The surface covered by the binder was a set of exposed strands, flanked by helices and loops, on Craniofacial development protein 2-like from Sitophilus oryzae. Every structure and outcome described here was computed, and none was measured.

Target sequence: MIHARKRITAWEKKCILRFATWNIKSFNNKDQETLKELKDNKVDICALQETKKKGKGQLQYDDYLVIYSGVEKQTRAKEGVAIAVARKYQSNIRDCSYVSSRILVVRMETEDQKLNIVSVYSPEDNKPKQERESFYDQLQNTIRSLPSDQQILIKYNMH

Starting binder, 64 residues: MTDEEKVIEAFKKVSKDDPDVLDIFDLSSDGKLKYKGKGKKFKAKAEKFNVNGKKVILIFPVKK

Structure prediction before any mutation:
């Protein structure tokens, strides 16, 4: 019967993961606003770019865990990537690779999927050629290092 | 061209995105992405690659 289609659609909806990506220009002084927007849109996982958050680590908020990788603490604030993971999926995190201020990998395993979420902030075209090539080499090496059986989700942003 | 090189070349072809714009996708278990986002002068597009058995999904901006 054609009406069984709605049941099948509801059954398939259990397999949906809401992913987002956002170049926020700065996470500093607007972290609560940013995470509220994610919550209001029911985002499960968000790749964030241009956070300008220095160092590397994790910040626990009410509804999200924010995993971040930025420039060294002694460097002027610039660049920075992060991945926000909804509280209900925090137990599904298996590994974090803080590759650079431009590349962060979070490996996750849900009942349905094995994912590598990769937040990427590419250098601008006006950067020196050597810097841009070094970034792409690093990105290629990062992709190569991921397990062959896992789905890989990469966000690419340029300024 | 190697599979990794194909992904890198696709990265190099993308245009800039709209900063400070939240782009949302629904990812199903079969790997299909459906755009739900809020782009202004750009929208986000997803493209799939098979890299040595790895499913690589590249999300990038395109002009509206």
């Amino acid at each position: 019967m054609i009406h069984a289609r709605k049941r099948i659609t509801a059954w398939e909806k259990k397999c949906i993961l809401r992913f987002a990506t956002w170049n926020i220009k700065s996470f500093n002084n607007k972290d609560q606003e940013t995470l509220k927007e994610l919550k209001d849109n029911k985002v499960d996982i968000c790749a964030l770019q241009e956070t300008k958050k220095k160092g590397k680590g994790q910040l626990q908020y009410d509804d999200y865990l924010v995993i971040y990788s930025g420039v060294e603490k002694q460097t002027r604030a610039k660049e920075g990537v992060a991945i926000a993971v909804a509280r209900k999926y925090q137990s599904n995190i298996r590994d974090c690779s803080y590759v650079s201020s431009r590349i962060l990998v979070v490996r996750m395993e849900t009942e349905d999927q094995k994912l590598n979420i990769v937040s990427v902030y590419s250098p601008e075209d006006n950067k020196p050629k050597q810097e841009r090539e070094s970034f792409y080499d690093q990105l290629q090496n990062t992709i190569r290092s991921l397990p062959s059986d896992q789905q890989i989700l990469i966000k690419y942003n340029m300024h | 061209m190697t599979d990794e090189e194909k992904v890198i070349e696709a990265f190099k072809k993308v245009s800039k995105d709209d900063p400070d714009v939240l782009d949302i996708f629904d990812l199903s278990s079969d790997g299909k992405l459906k755009y739900k986002g809020k782009g202004k002068k750009f929208k986000a597009k997803a493209e799939k690659f098979n890299v040595n058995g790895k499913k690589v999904i590249l999300i990038f901006p395109v002009k509206k």

The binder's first and fourth strands paired with target strands, while its first helix lay against target Y136, L139 and Q140. Each design added mutations to the best binder so far, called the template, and was compared with it.

The first design combined D17F, V56G and I59F. Binder D17 had grazed target M158, V56 had rested against target I152 and I154, and I59 against target F19, L153 and K155. With these mutations, the template was predicted to remain the better binder. G56 hardly reached the target and F59 lost target L153. Removing a strand's hydrophobic side chain may have been costly, though V56G was not tested alone.

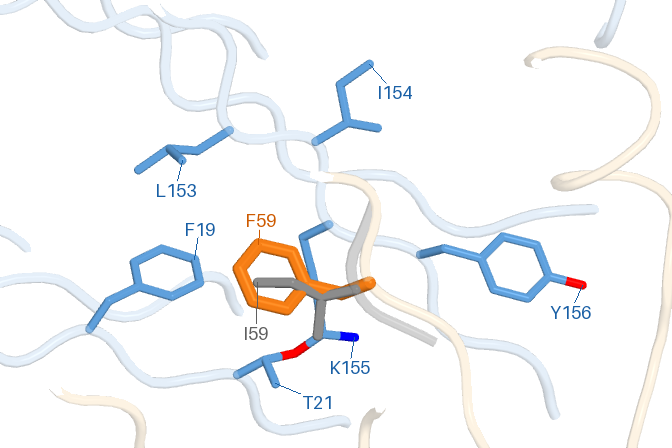
I59F near target F19, L153 and K155, with the old side chain gray, the new one orange and target residues blue. The close-ups each come from a single predicted structure, whose polar contacts are dashed; only those that persist from model to model count as bonds in the text.

F11M, V21E and L27M came next. Binder F11 had sat among target V120, L139, I154 and Y156, V21 had skimmed target T21 to N23, and L27 had touched target L17 and L115. The predicted call was far better, and this became the template. M11 kept target L139 and Y156, E21 stayed peripheral, and M27 added a backbone hydrogen bond to target I16. Flexible methionines may have fitted more easily, but the gain belonged to the trio.

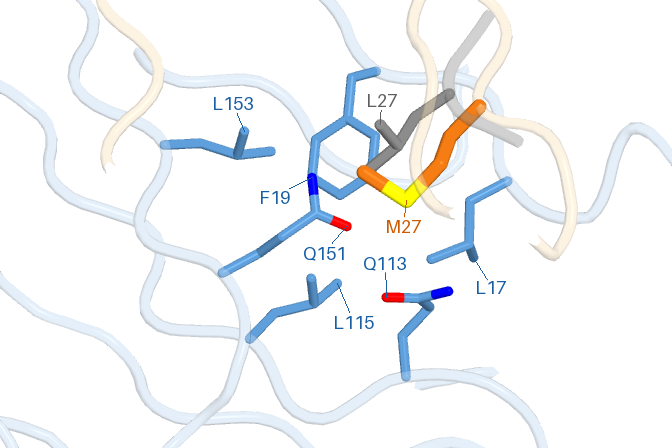
L27M among target L17, Q113 and L115.

E4Q, D18Y and K55E altered three charges. Binder E4 had formed a salt bridge with target R144, D18 had bonded to target N23, K25 and N157, and K55 had paired with target I152. Predicted target engagement was reduced. All those bonds disappeared, although Y18 found the backbone of target S122. The loss of so much polar pairing probably mattered.

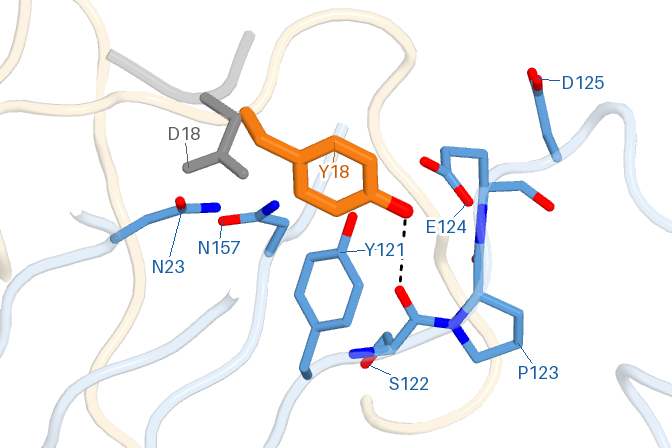
D18Y near target N23, S122 and N157.

Another design carried D20L, D26I and D30E. Binder D20 had hydrogen-bonded to target W22, D26 had formed a salt bridge with target R18, and D30 had no lasting partner. The template was expected to bind far better than this design. L20 and I26 still touched the target but could not make those side-chain bonds, and E30's new backbone bond to target Q151 apparently did not compensate.

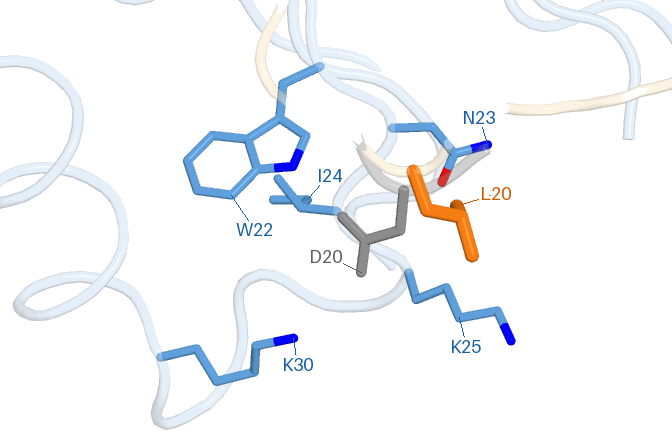
D20L beside target W22, N23 and K25.

K12E, D18E and K54R followed. Binder K12 had leaned on target Y136, D18 had held target N23, K25 and N157, and K54 had bonded to the target backbone at I143, R144 and L146. The computed call was worse. E12 and R54 stayed near their old partners. E18 kept the salt bridge with target K25 but lost N23 and N157 and approached the acidic E124, suggesting that length mattered as well as charge.

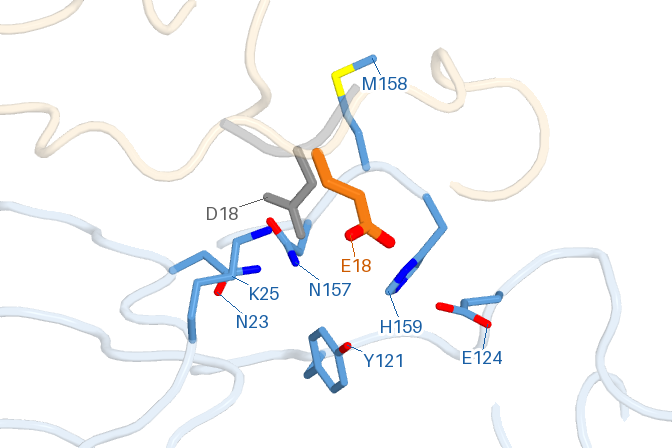
D18E near target N23, K25, E124 and H159.

M11F and M27L restored two starting residues, alongside V51I. Binder M11 had touched target L139 and Y156, M27 target L17 and Q113, and V51 had brushed target I143. Modelled engagement fell below the template's. F11 regained target I154, L27 regained L115 but lost the bond to I16, and I51 had no stable contact. Extra hydrophobic contact did not guarantee a better prediction.

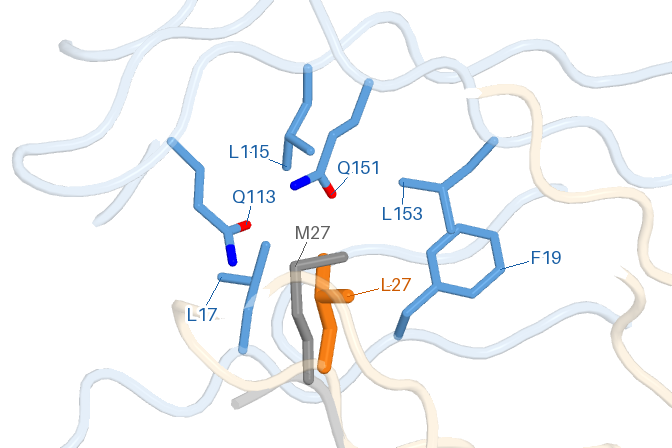
M27L with target L17, F19, Q113 and L115.

The next design joined E4D, L22F and K55Y. Binder E4 had paired with target R144, L22 had nestled against target W22 and L38, and K55 had touched target Q151. The template was predicted to keep its lead. D4 retained the salt bridge, Y55 lost target Q151, and F22 spread onto target A20 and E37. Binder D18 lost its hydrogen bonds to target N23 and K25, so the larger ring may have disturbed their shared loop.

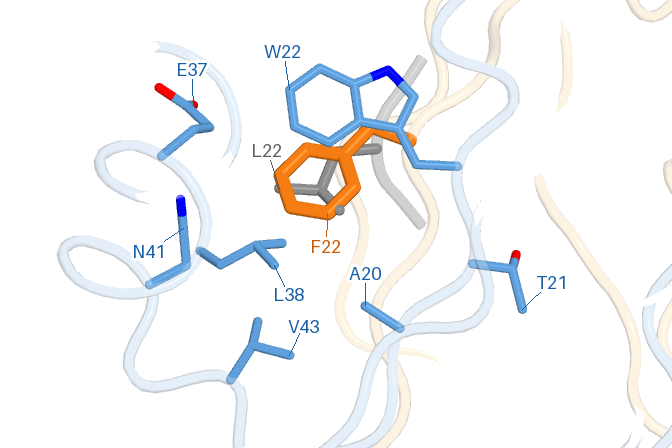
L22F among target A20, W22, E37 and L38.

M27L was then tried alone, where methionine had touched target L17 and Q113. The predicted call was no difference, so M27 stayed. Leucine kept the backbone bonds to target I16 and L17. Either side chain seemed adequate, which pointed to M11F or V51I as the likelier cause of the earlier decline.

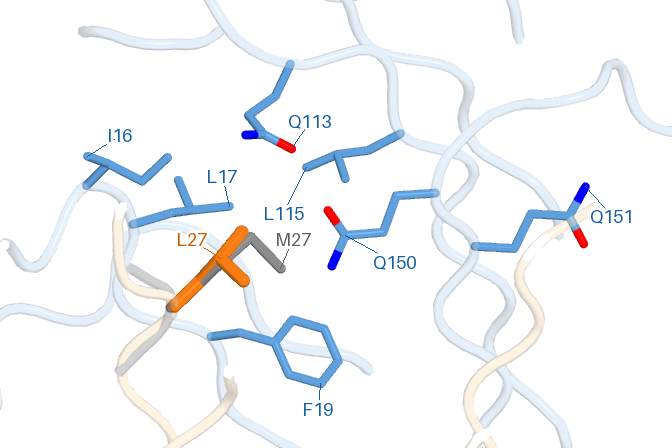
M27L beside target I16, L17 and Q113.

I24L, F25S and I59E changed both pairing strands. Binder I24 had touched target R18, N41 and V43, F25 had paired with target F19, and I59 had lain against target K155. Predicted engagement dropped. S25 and E59 both bonded to target K155, but L24 lost R18 and V43, and binder D20 lost target W22. The new polar bonds perhaps failed to offset a poorer fit elsewhere.

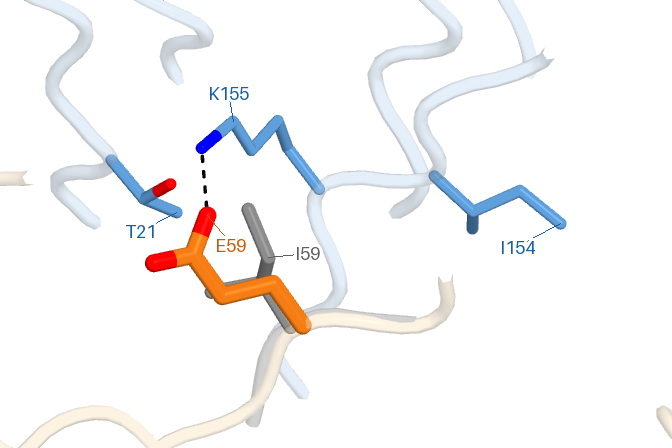
I59E near target T21, I154 and K155.

I59V shortened the binder residue that had touched target K155 and paired with I154. This design was expected to match the template, which was retained. Valine kept both contacts and added a backbone bond to target Y156. Like isoleucine, it is beta-branched and suits strands, which probably made the exchange easy.

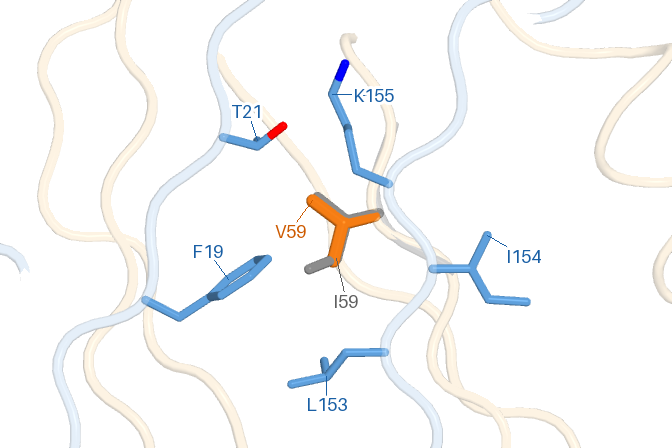
I59V with target L153, I154 and K155.

M11I, E21G and D26E were made together. Binder M11 had contacted target L139 and Y156, E21 had grazed target T21 and W22, and D26 had paired with target R18. The modelled call was worse. E26 kept its salt bridge, but I11 traded target Y156 for K155, and binder D18 lost target N23. A poorer helix fit or a loop loosened by glycine could have been responsible.

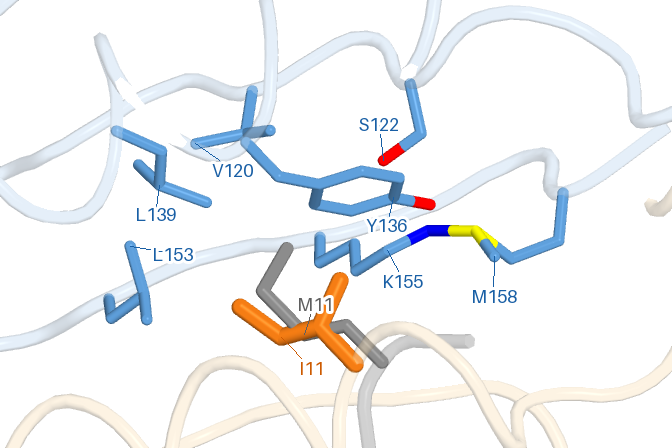
M11I near target Y136, L139 and K155.

D18Y, D20L and S29D all lay in loops. Binder D18 had bonded to target N23, K25 and N157, D20 to target W22, and S29's backbone to target K14 and Q113. Computed engagement was reduced. D29 kept only target Q113, while Y18 and L20 touched the target without hydrogen bonding. Bulk seemed a poor substitute for the aspartates' polar bonds.

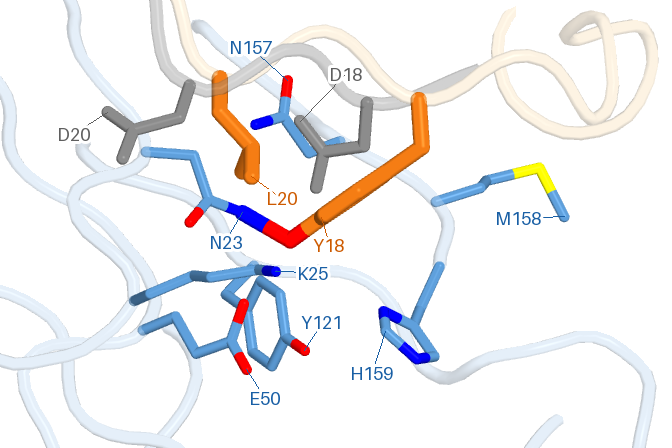
D18Y and D20L near target N23, K25 and N157.

S29K alone replaced the serine whose backbone had bonded to target K14 and Q113. The design was predicted to bind about as well as the template, which stood. K29 lost target K14, kept Q113 and reached D112. A bond made through the backbone can often survive a new side chain.

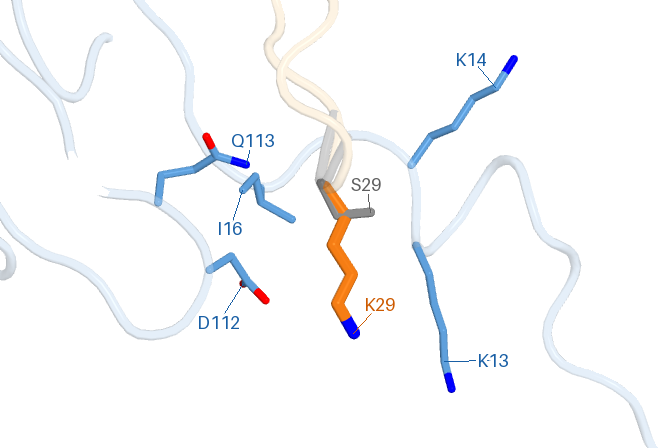
S29K near target K14, D112 and Q113.

L58K put a charge where binder leucine had rested against target I154. The predicted call was worse. Lysine left target I154 to hydrogen-bond with Y156, and binder K54 lost its bonds to the target backbone. The hydrophobic I154 probably preferred a nonpolar neighbour.

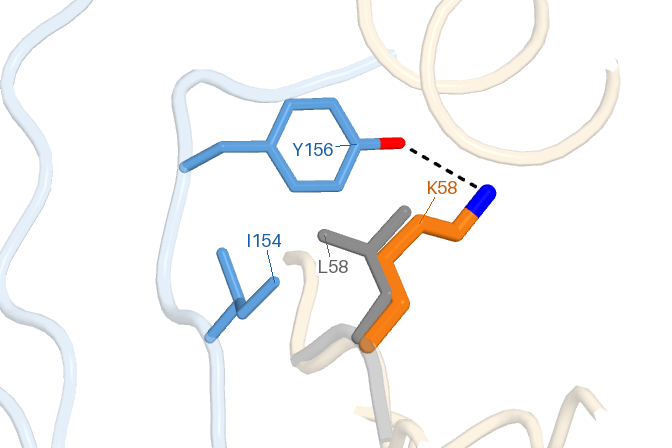
L58K beside target I154 and Y156.

S29A removed the hydroxyl from the binder residue linked to target K14 and Q113. Predicted engagement was comparable, and the template was kept. Alanine preserved only the backbone bond to target Q113, so neither the hydroxyl nor the K14 bond appeared essential.

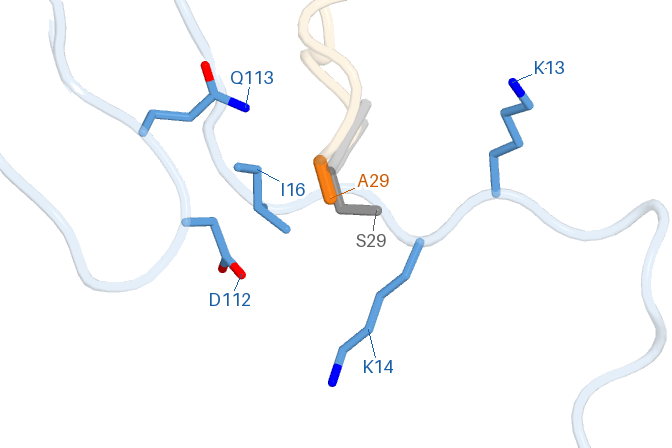
S29A near target K14 and Q113.

L22N substituted a polar residue of similar size for the leucine against target W22 and L38. The template was predicted to outperform it by a wide margin. Asparagine still touched target W22 but lost L38, and nothing else changed in the contacts. An amide is costly to bury, so this patch very likely needed a hydrophobic partner.

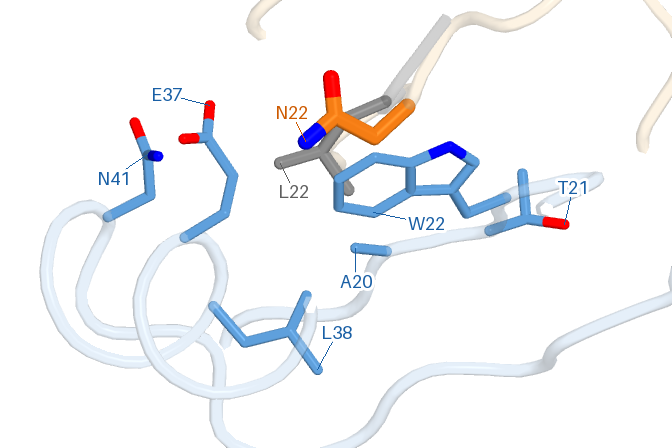
L22N among target W22, E37 and L38.

K16I replaced a binder lysine that had formed a salt bridge with target D125. The computed call was no difference, leaving the template in place. Isoleucine only brushed target M158 and H159. The lost salt bridge apparently contributed little, as is common for ion pairs exposed to water.

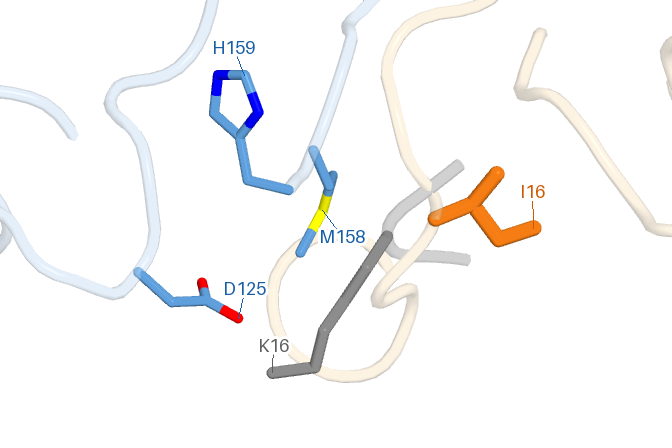
K16I near target D125, M158 and H159.

D23F changed a binder residue that had met target T21 only through the backbone. Predicted engagement improved, and this design became the template. Phenylalanine kept the backbone pairing and laid its ring against target T21, while binder D18 gained a salt bridge with target K155. The added packing probably helped, as may phenylalanine's greater preference for strands.

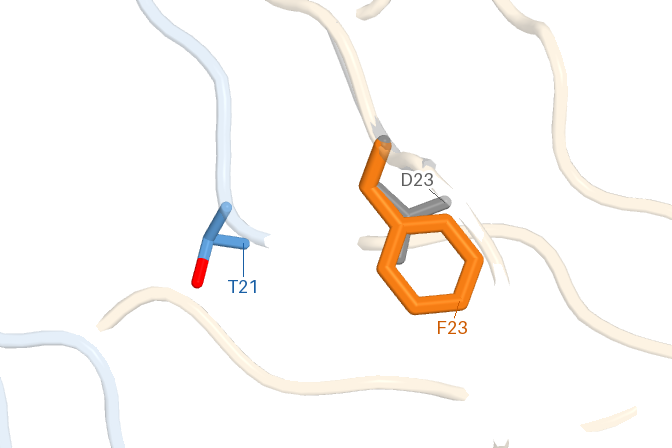
D23F beside target T21.

D18Q, D20V and E21R removed three acids from one binder loop. D18 had bonded to target N23, K25, K155 and N157, D20 to target W22, and E21 had skimmed target T21 to N23. The new template was expected to bind far better than this design. Q18 scarcely met the target, V20 lost its hydrogen bond, and R21 remained peripheral. A more positive loop probably suited the nearby target lysines poorly.

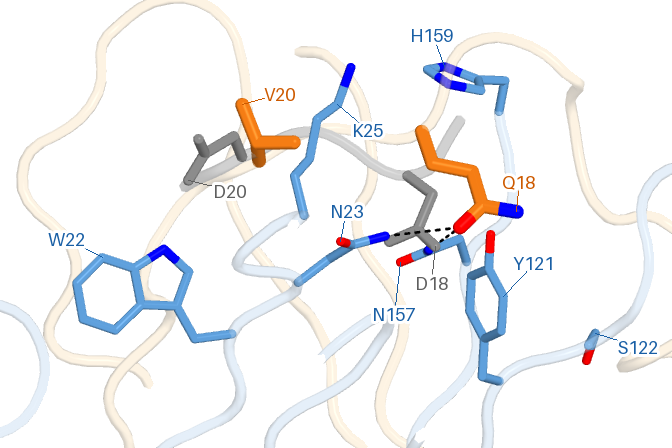
D18Q and D20V near target W22, N23, K25 and N157.

The best design overall carried F11M, V21E, D23F and L27M. It was predicted to bind far better than the start, with a confidently modelled interface.

Final binder: MTDEEKVIEAMKKVSKDDPDELFIFDMSSDGKLKYKGKGKKFKAKAEKFNVNGKKVILIFPVKK

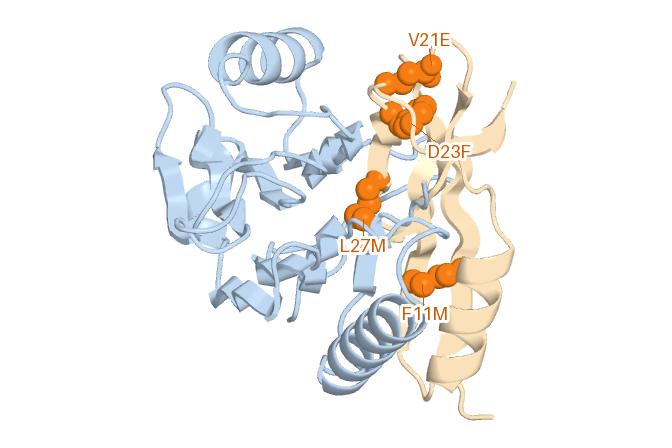
The final complex, with the target pale blue, the binder pale orange and side chains that differ from the start as orange spheres.

For this target, the predictions favored backbone pairing by binder positions 23 to 27 along target I16 to T21, and by positions 55 to 59 along target I152 to Y156. The clearest side-chain preferences were leucine at 22 against target W22 and L38, leucine at 58 against target I154, and phenylalanine at 23 against target T21. Combined mutations suggested, less firmly, keeping methionine at 11, hydrophobic residues at 24 and 56, and aspartates at 18 and 20 for the polar patch around target W22, N23 and K25. Binder E4 and D26 supplied acidic partners for target R144 and R18, though neither was tested alone. Positions 16, 27, 29 and 59 tolerated the single substitutions tried. The predictions argued against polar residues at 22 or 58, and against replacing the aspartates at 18 and 20, since every design that did so fell behind.